# Nanobody design against a bacterial GIY-YIG nuclease family protein

Target sequence: MSALTFGKRNRYRFMSGGTLEQWKPAGGGAIYAVTYKADAVSRPKNHTVVFFGETPDLSLQAESIRRELQKWWNENGGSNGDLFLHVHEMPGSSQFERISVQKQLISEYDPHGNN

Starting nanobody, numbered sequentially rather than by an antibody scheme: QVQLQESGGGLVQAGGSLTLSCAVSGLTLMIRAMGWFRQAPGKEREFVAAINIYSGSTYYTDSVKGRFTISRDNAKNTVFLQMNSLKPEDTAVYYCAAAKFADSDYYYKLDFYDYWGQGTQVTVSS

Folding the sequences together gives this model.
Amino acid sequence: MSALTFGKRNRYRFMSGGTLEQWKPAGGGAIYAVTYKADAVSRPKNHTVVFFGETPDLSLQAESIRRELQKWWNENGGSNGDLFLHVHEMPGSSQFERISVQKQLISEYDPHGNN
Amino acid sequence: QVQLQESGGGLVQAGGSLTLSCAVSGLTLMIRAMGWFRQAPGKEREFVAAINIYSGSTYYTDSVKGRFTISRDNAKNTVFLQMNSLKPEDTAVYYCAAAKFADSDYYYKLDFYDYWGQGTQVTVSS
């Protein structure tokens, strides 16, 4: 399992959850990043972020996250198995705290899925 | 792209009831609040009701309290407006709206909402 760091102004460590299909969430508030590998052959460790999300309880949203993101990705030309999920846990966080982090990350990366 | 589509509008007699639906399509994981607005001929669009997506808390303009109920079906990403005891003054085009943030101090403001439907006509005859 690997970790990715996202953020330029403030930096946040995200732990790998595997592919979107295999991901098994823990409970609690979190920021999640959804990525794909644009060049899996030449740059197999590089991830391109397509969505940043926040939730007050990651385990309660897991089914919606899988279903909506996979459907969206397929509608945009992607395939099953392309997407990876990464989690920055924020236990006990308020909506304001999580959205503040999410907004920073969206502004810095401009992910296609947050448009 | 998030898209909203209203349905359920129509002609109803005063005292009657009608249920409006708002189907949300696209990637909806960013939506935190949903609302209903209405616009009568010659008037500005006005706030009717809103719901916080996570808490389920609901908010209403005074003229509809006790008569209208906003609710949500989480499984289908659909928001409803149950309208009871309808009056001719309720005649308007009703619009569904969605916001990326939830803040009850701003639910009445049009520019708070990031996505809008095309509207559905409700006509209440006397």

All structures and binding effects described here came from computation, not from measurement.

## CDR1 and the surface around target Phe51

The starting nanobody served as the template for step 1, which combined p.Gly26His, p.Leu27Ile and p.Arg32Pro. Gly26 had grazed target Glu68, Leu27 had rested against target Phe51, Glu68, Leu69, Trp72 and Gly113, and Arg32 had held target Glu54 through a salt bridge and a backbone hydrogen bond. The calculation strongly disfavored the variant and found no reliable pose. Proline cannot form a salt bridge, which may explain part of the loss.

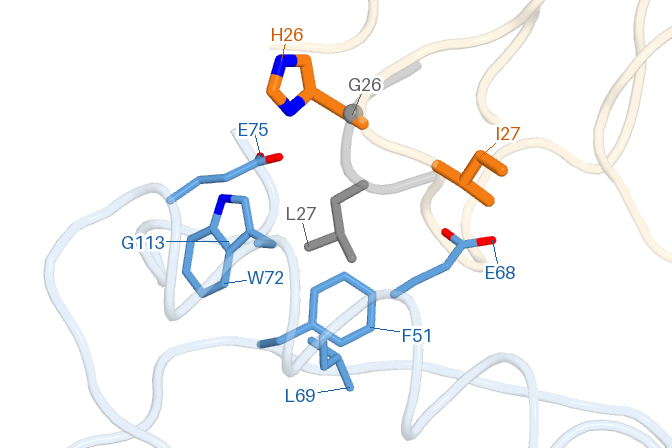
Replacements p.Leu27Ile and p.Gly26His, overlaid on the template's pose near target Phe51, Glu68 and Trp72, with old side chains gray, new ones orange and target residues blue. In every panel, a dashed line is a polar contact in that particular model; the text counts only contacts that most of the models share.

Step 2 introduced p.Gly26Tyr, p.Leu29Trp, p.Met30Gln and p.Tyr54Phe. Leu29 had nestled among target Phe51, Ser64, Ile65, Glu68 and Leu69; Met30 had touched target Phe51, and Tyr54 target Pro56 and Gln61. This was expected to be a much weaker binder, and its placement was uncertain. Tryptophan may have been too large for the leucine's site.

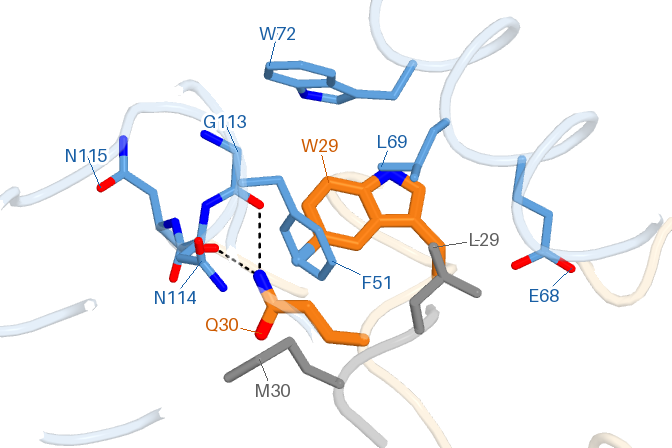
Replacements p.Leu29Trp and p.Met30Gln with target Phe51, Glu68, Leu69 and Trp72.

In step 3, p.Leu27Tyr, p.Leu29Trp and p.Arg32Tyr put aromatic rings in place of both leucines on target Phe51 and the arginine paired with target Glu54. The design underperformed badly in silico, with no dependable binding mode. Crowding and the missing positive charge were both plausible causes.

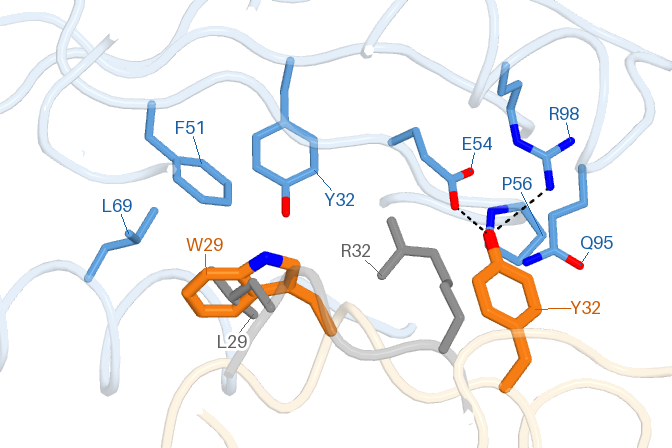
Replacements p.Leu29Trp and p.Arg32Tyr with target Phe51, Glu54 and Leu69.

Step 4 comprised p.Gly26Pro, p.Leu27Phe, p.Leu29Ile and p.Phe101Asp, altering the glycine beside target Glu68, the same leucines and a CDR3 ring that had leaned on target Ile99. The set was predicted to be very harmful, and no convincing complex emerged. Positions 27 and 29 stayed hydrophobic, so shape may have mattered, although the proline or aspartate could equally have been responsible.

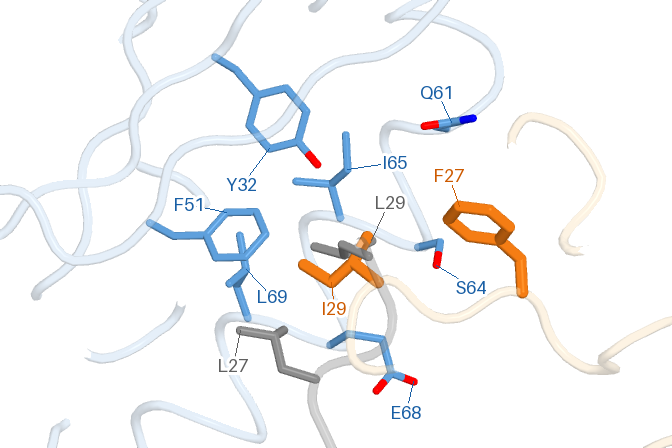
Replacements p.Leu29Ile and p.Leu27Phe with target Phe51, Ile65, Glu68 and Leu69.

Step 5 paired p.Leu29Ser with p.Arg32Pro, at the residues that had met the helix around target Ile65 and the strand at target Glu54. The pair was expected to hurt greatly. The model could not settle on a pose, perhaps because a hydrophobic anchor and a salt bridge were removed together.

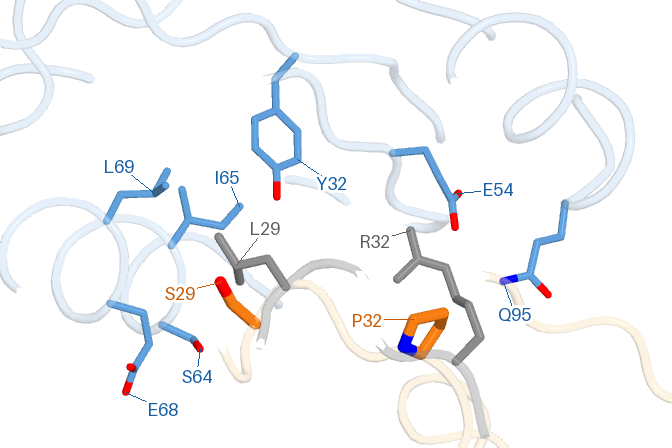
Replacements p.Leu29Ser and p.Arg32Pro with target Glu54, Ile65 and Leu69.

Step 6 applied p.Leu27Arg and p.Thr28Ile. Leu27 had lain against target Phe51 and Trp72, while Thr28 had hydrogen-bonded to target Glu68 through backbone and side chain. A far weaker binder was predicted, without a trustworthy pose. Arginine probably suited the largely nonpolar patch poorly, and isoleucine had no hydroxyl to offer the glutamate.

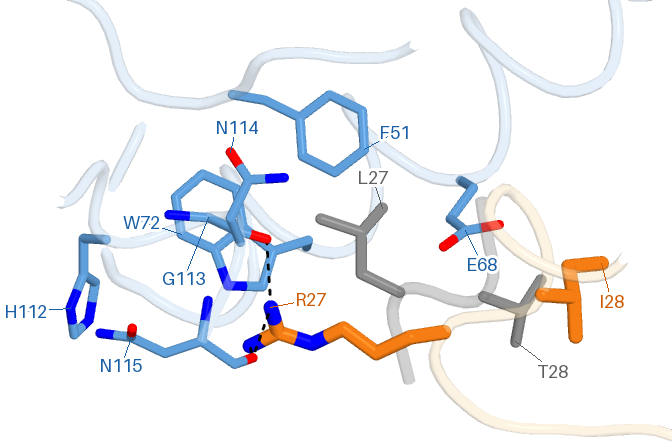
Replacements p.Leu27Arg and p.Thr28Ile with target Phe51, Glu68 and Trp72.

## Contacts across the three CDRs

Step 7 brought together p.Leu29Pro, p.Tyr54Leu, p.Ala102Ile and p.Tyr115Pro. Leu29 had contacted target Phe51 and the neighboring helix, Tyr54 had covered target Pro56, and the Ala102 backbone had bonded to target Gln95; Tyr115 had no lasting contact. The combination was heavily disfavored by the calculation and could not be placed reliably. The prolines may have distorted their loops, and at position 29 proline also lacked the backbone NH of leucine.

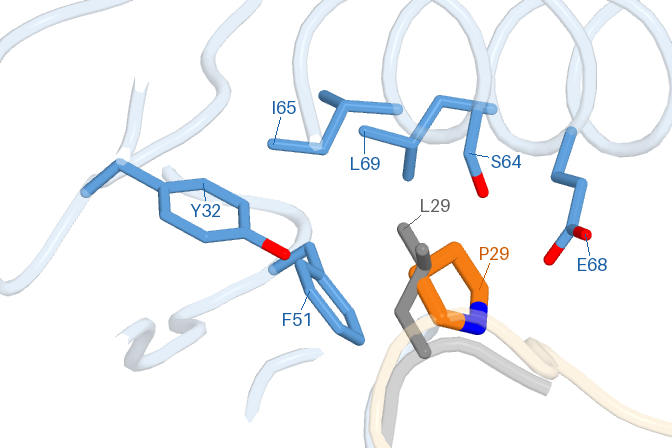
Replacement p.Leu29Pro with target Phe51, Ile65, Glu68 and Leu69.

Step 8 made p.Gly26Asp, p.Tyr54Asn and p.Tyr115Phe. Of the old residues, only Tyr54 had substantial contact, with target Pro56 and Gln61. The variant fell far short of the template in silico, and its pose was unresolved. Aspartate may have repelled target Glu68, or asparagine may have offered the proline too little nonpolar surface.

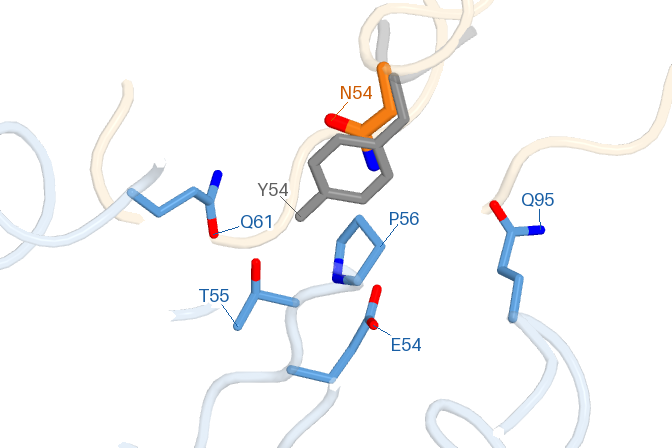
Replacement p.Tyr54Asn, overlaid on the template's pose near target Pro56 and Gln61.

Step 9 combined p.Leu27Tyr, p.Phe101Leu and p.Ala102Leu, at residues that had touched the target's Phe51 patch, Ile99 and Gln95, respectively. These replacements were predicted to be severely harmful, leaving no credible pose. As in step 3, tyrosine may have fitted the Leu27 site poorly, but its effect was not isolated.

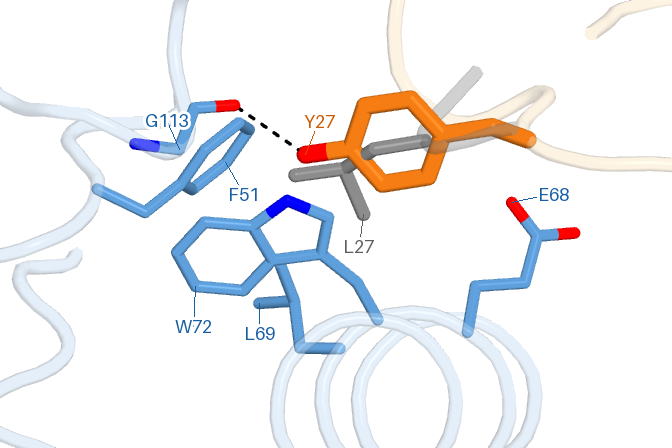
Replacement p.Leu27Tyr with target Phe51, Leu69 and Trp72.

Step 10 introduced p.Thr28Ser, p.Met30Glu, p.Arg32Lys and p.Tyr54Ile. The outgoing residues had engaged target Glu68, Phe51, Glu54 and the Pro56/Gln61 patch, in that order. The design outperformed the start in silico and became the template. Ser28 kept the hydrogen bonds to target Glu68. Lys32 kept the salt bridge to target Glu54, though not the bond to its backbone, and Glu30 gave up target Phe51. Ile54 retained the tyrosine's partners and also reached target Leu60. New backbone hydrogen bonds joined binder Leu29 to target Gln61 and binder Lys100 to target Gln95. Preserving the hydroxyl and positive charge while extending hydrophobic contact probably helped, although no single replacement could be credited.

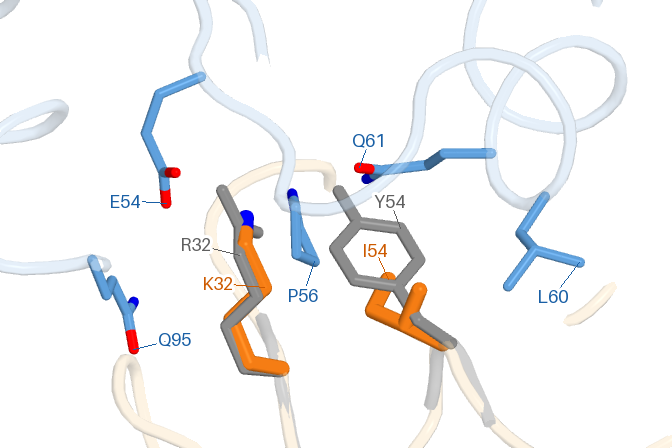
Replacements p.Tyr54Ile and p.Arg32Lys with target Glu54, Pro56, Leu60 and Gln61, the earlier binder overlaid on the new pose.

Step 11 tested p.Ser28His, p.Ile54Glu and p.Phe101His. In the template, Ser28 had bonded to target Glu68, Ile54 had covered target Pro56, Leu60 and Gln61, and Phe101 had rested on target Gln95, Phe96 and Ile99. The changes were expected to hurt considerably. His28 still bonded to and lay against target Glu68, but lost the backbone bond. The new glutamate touched only target Pro56, and His101 only target Ile99. Binder Glu30 reached target Phe51, but the backbone bonds gained in step 10 disappeared, as did the contact of binder Leu29 with target Ser64. The loops apparently sat less snugly, perhaps partly because a charge suited target Leu60 poorly.

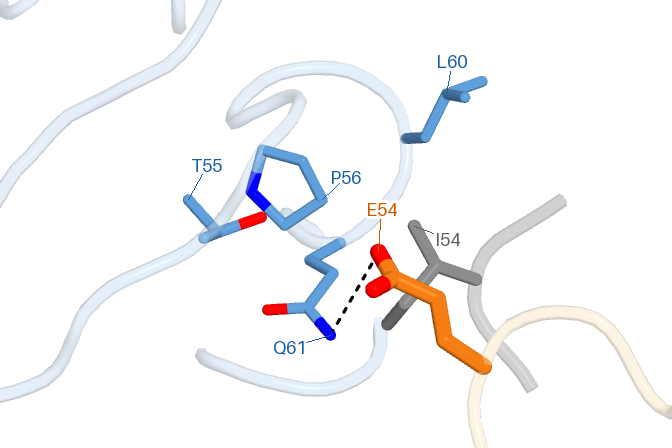
Replacement p.Ile54Glu with target Pro56, Leu60 and Gln61.

Step 12 changed CDR3 with p.Phe101Leu and p.Ser104Pro. Phe101 had lain along the helix bearing target Gln95 and Ile99, whereas Ser104 had no persistent partner. The calculation favored this pair, and both were carried forward. Leu101 only brushed those target residues and Pro104 made no stable contact, but binder Glu30 gained a hydrogen bond to target Gln102. Proline may have stiffened the loop usefully; the contacts at the replaced positions did not explain the gain.

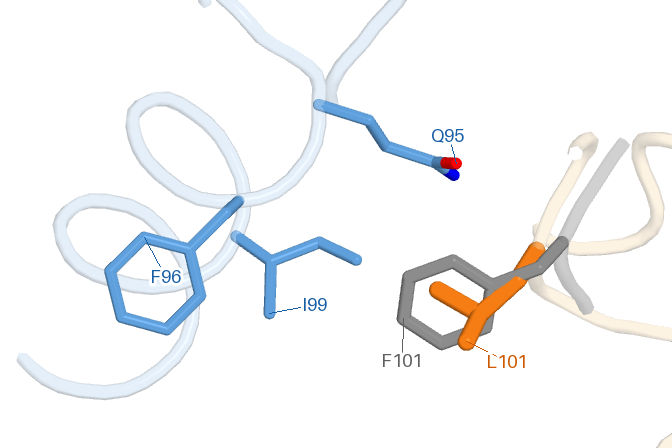
Replacement p.Phe101Leu with target Gln95, Phe96 and Ile99.

## The target's Glu68 helix and the interface rim

Step 13 comprised p.Leu27Met, p.Ser28Tyr, p.Leu29Phe and p.Ser55Ile. Residues 27 to 29 had gripped target Phe51 and the Glu68 helix, with Leu29 bonding through its backbone to target Gln61 and Glu68; Ser55 had no regular partner. The result was expected to be a much weaker binder, and no pose was well supported. The larger rings may have overcrowded this closely fitted stretch.

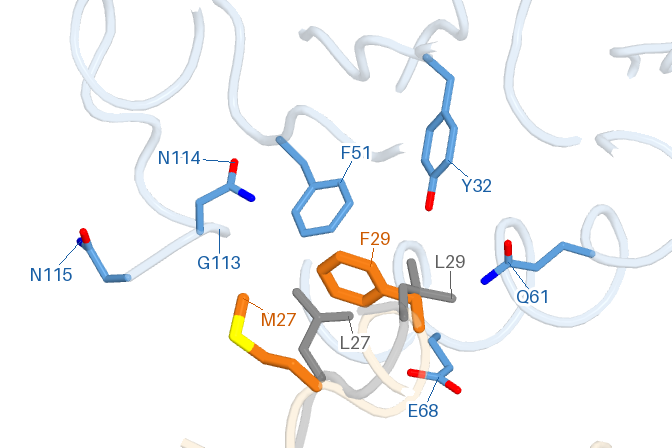
Replacements p.Leu29Phe and p.Leu27Met, overlaid on the template's pose near target Phe51, Gln61 and Glu68.

In step 14, p.Gly26Ser and p.Ser28Met replaced the glycine that had skimmed target Glu68 and the serine that had bonded to it. The variant underperformed by a wide margin in silico. Ser26 had no lasting contact, and Met28 kept only the backbone bond. Binder Arg72 gained a salt bridge to target Glu68 and binder Leu101 settled on target Gln95, but hydrogen bonds from binder Leu29, Glu30 and Lys32 to target Gln61, Gln102 and the Glu54 backbone were lost. Removing either the hydroxyl at 28 or glycine's flexibility may have shifted CDR1.

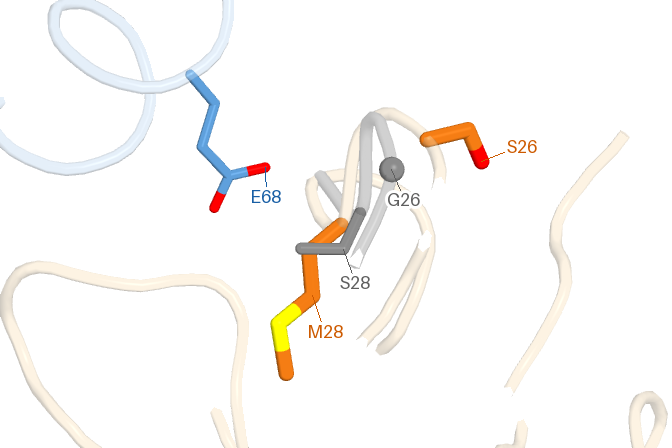
Replacements p.Ser28Met and p.Gly26Ser with target Glu68.

Step 15 applied p.Leu29Gly, p.Ser55Asp and p.Leu101Asp. Leu29 had sat between target Phe51 and the Glu68 helix, Ser55 had no steady partner, and Leu101 had lightly touched target Gln95 and Ile99. The set was predicted to be highly harmful and gave no reliable complex. Glycine presumably left the leucine's site empty, and Asp101 may have been unwelcome beside target Ile99.

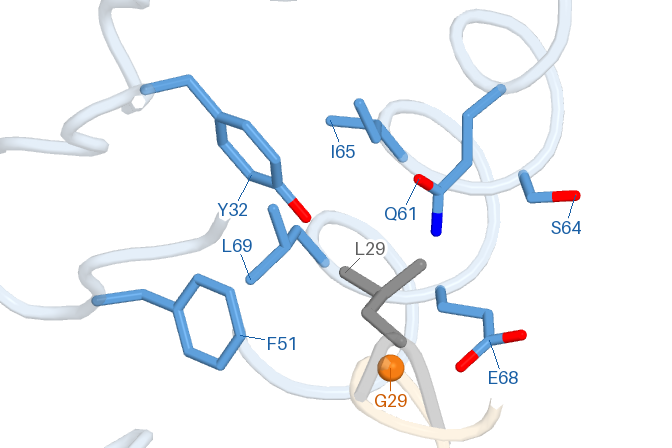
Replacement p.Leu29Gly, overlaid on the template's pose near target Phe51, Ile65 and Leu69.

Step 16 combined p.Met34Arg, p.Ser55Asp and p.Phe112Leu, all at positions without sustained target contact. Together they were expected to help, and they entered the template. The new side chains also stayed clear of the target, though binder Lys32 now rested against target Pro56. The benefit was probably indirect, since the contacts offered little explanation. The presence of Asp55 here suggested that the loss in step 15 came from the other replacements.

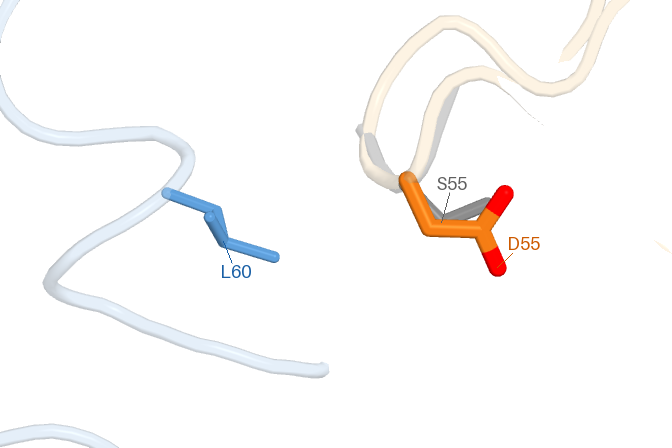
Replacement p.Ser55Asp with target Leu60.

## The assembled interface

The best design came from step 16 and also carried the replacements of steps 10 and 12. It was predicted to be a much stronger binder than the start, with a confidently modelled interface.

Final sequence: QVQLQESGGGLVQAGGSLTLSCAVSGLSLEIKARGWFRQAPGKEREFVAAINIIDGSTYYTDSVKGRFTISRDNAKNTVFLQMNSLKPEDTAVYYCAAAKLADPDYYYKLDLYDYWGQGTQVTVSS

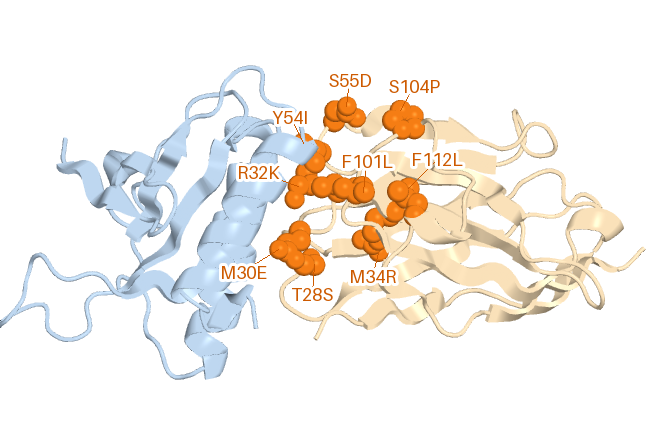
The whole final complex, with the target pale blue, the binder pale orange and side chains that differ from the start as orange spheres.

The predictions favored an interface centered on CDR1, with binder Leu27 and Leu29 against target Phe51 and the Glu68 helix. They favored a small hydroxyl side chain at binder position 28 for target Glu68, a positive charge at 32 for target Glu54, and isoleucine at 54 over target Pro56, Leu60 and Gln61. Supporting hydrogen bonds ran from binder Glu30 to target Gln102, from the backbones of binder Lys100 and Ala102 to target Gln95, and from framework Asn74, Ala75 and Asn77 to target Arg67 and Glu68. Binder position 101 accepted the smaller hydrophobe leucine.

Every variant that replaced binder Gly26, Leu27 or Leu29 was strongly disfavored. So were those with larger side chains at 28, no charge at 32, or polar residues at 54 or 101. Because replacements always came in groups, these were patterns rather than isolated effects. Overall, the calculations favored keeping the glycine and both leucines, conserving the chemistry facing target Glu68 and Glu54, and varying the periphery.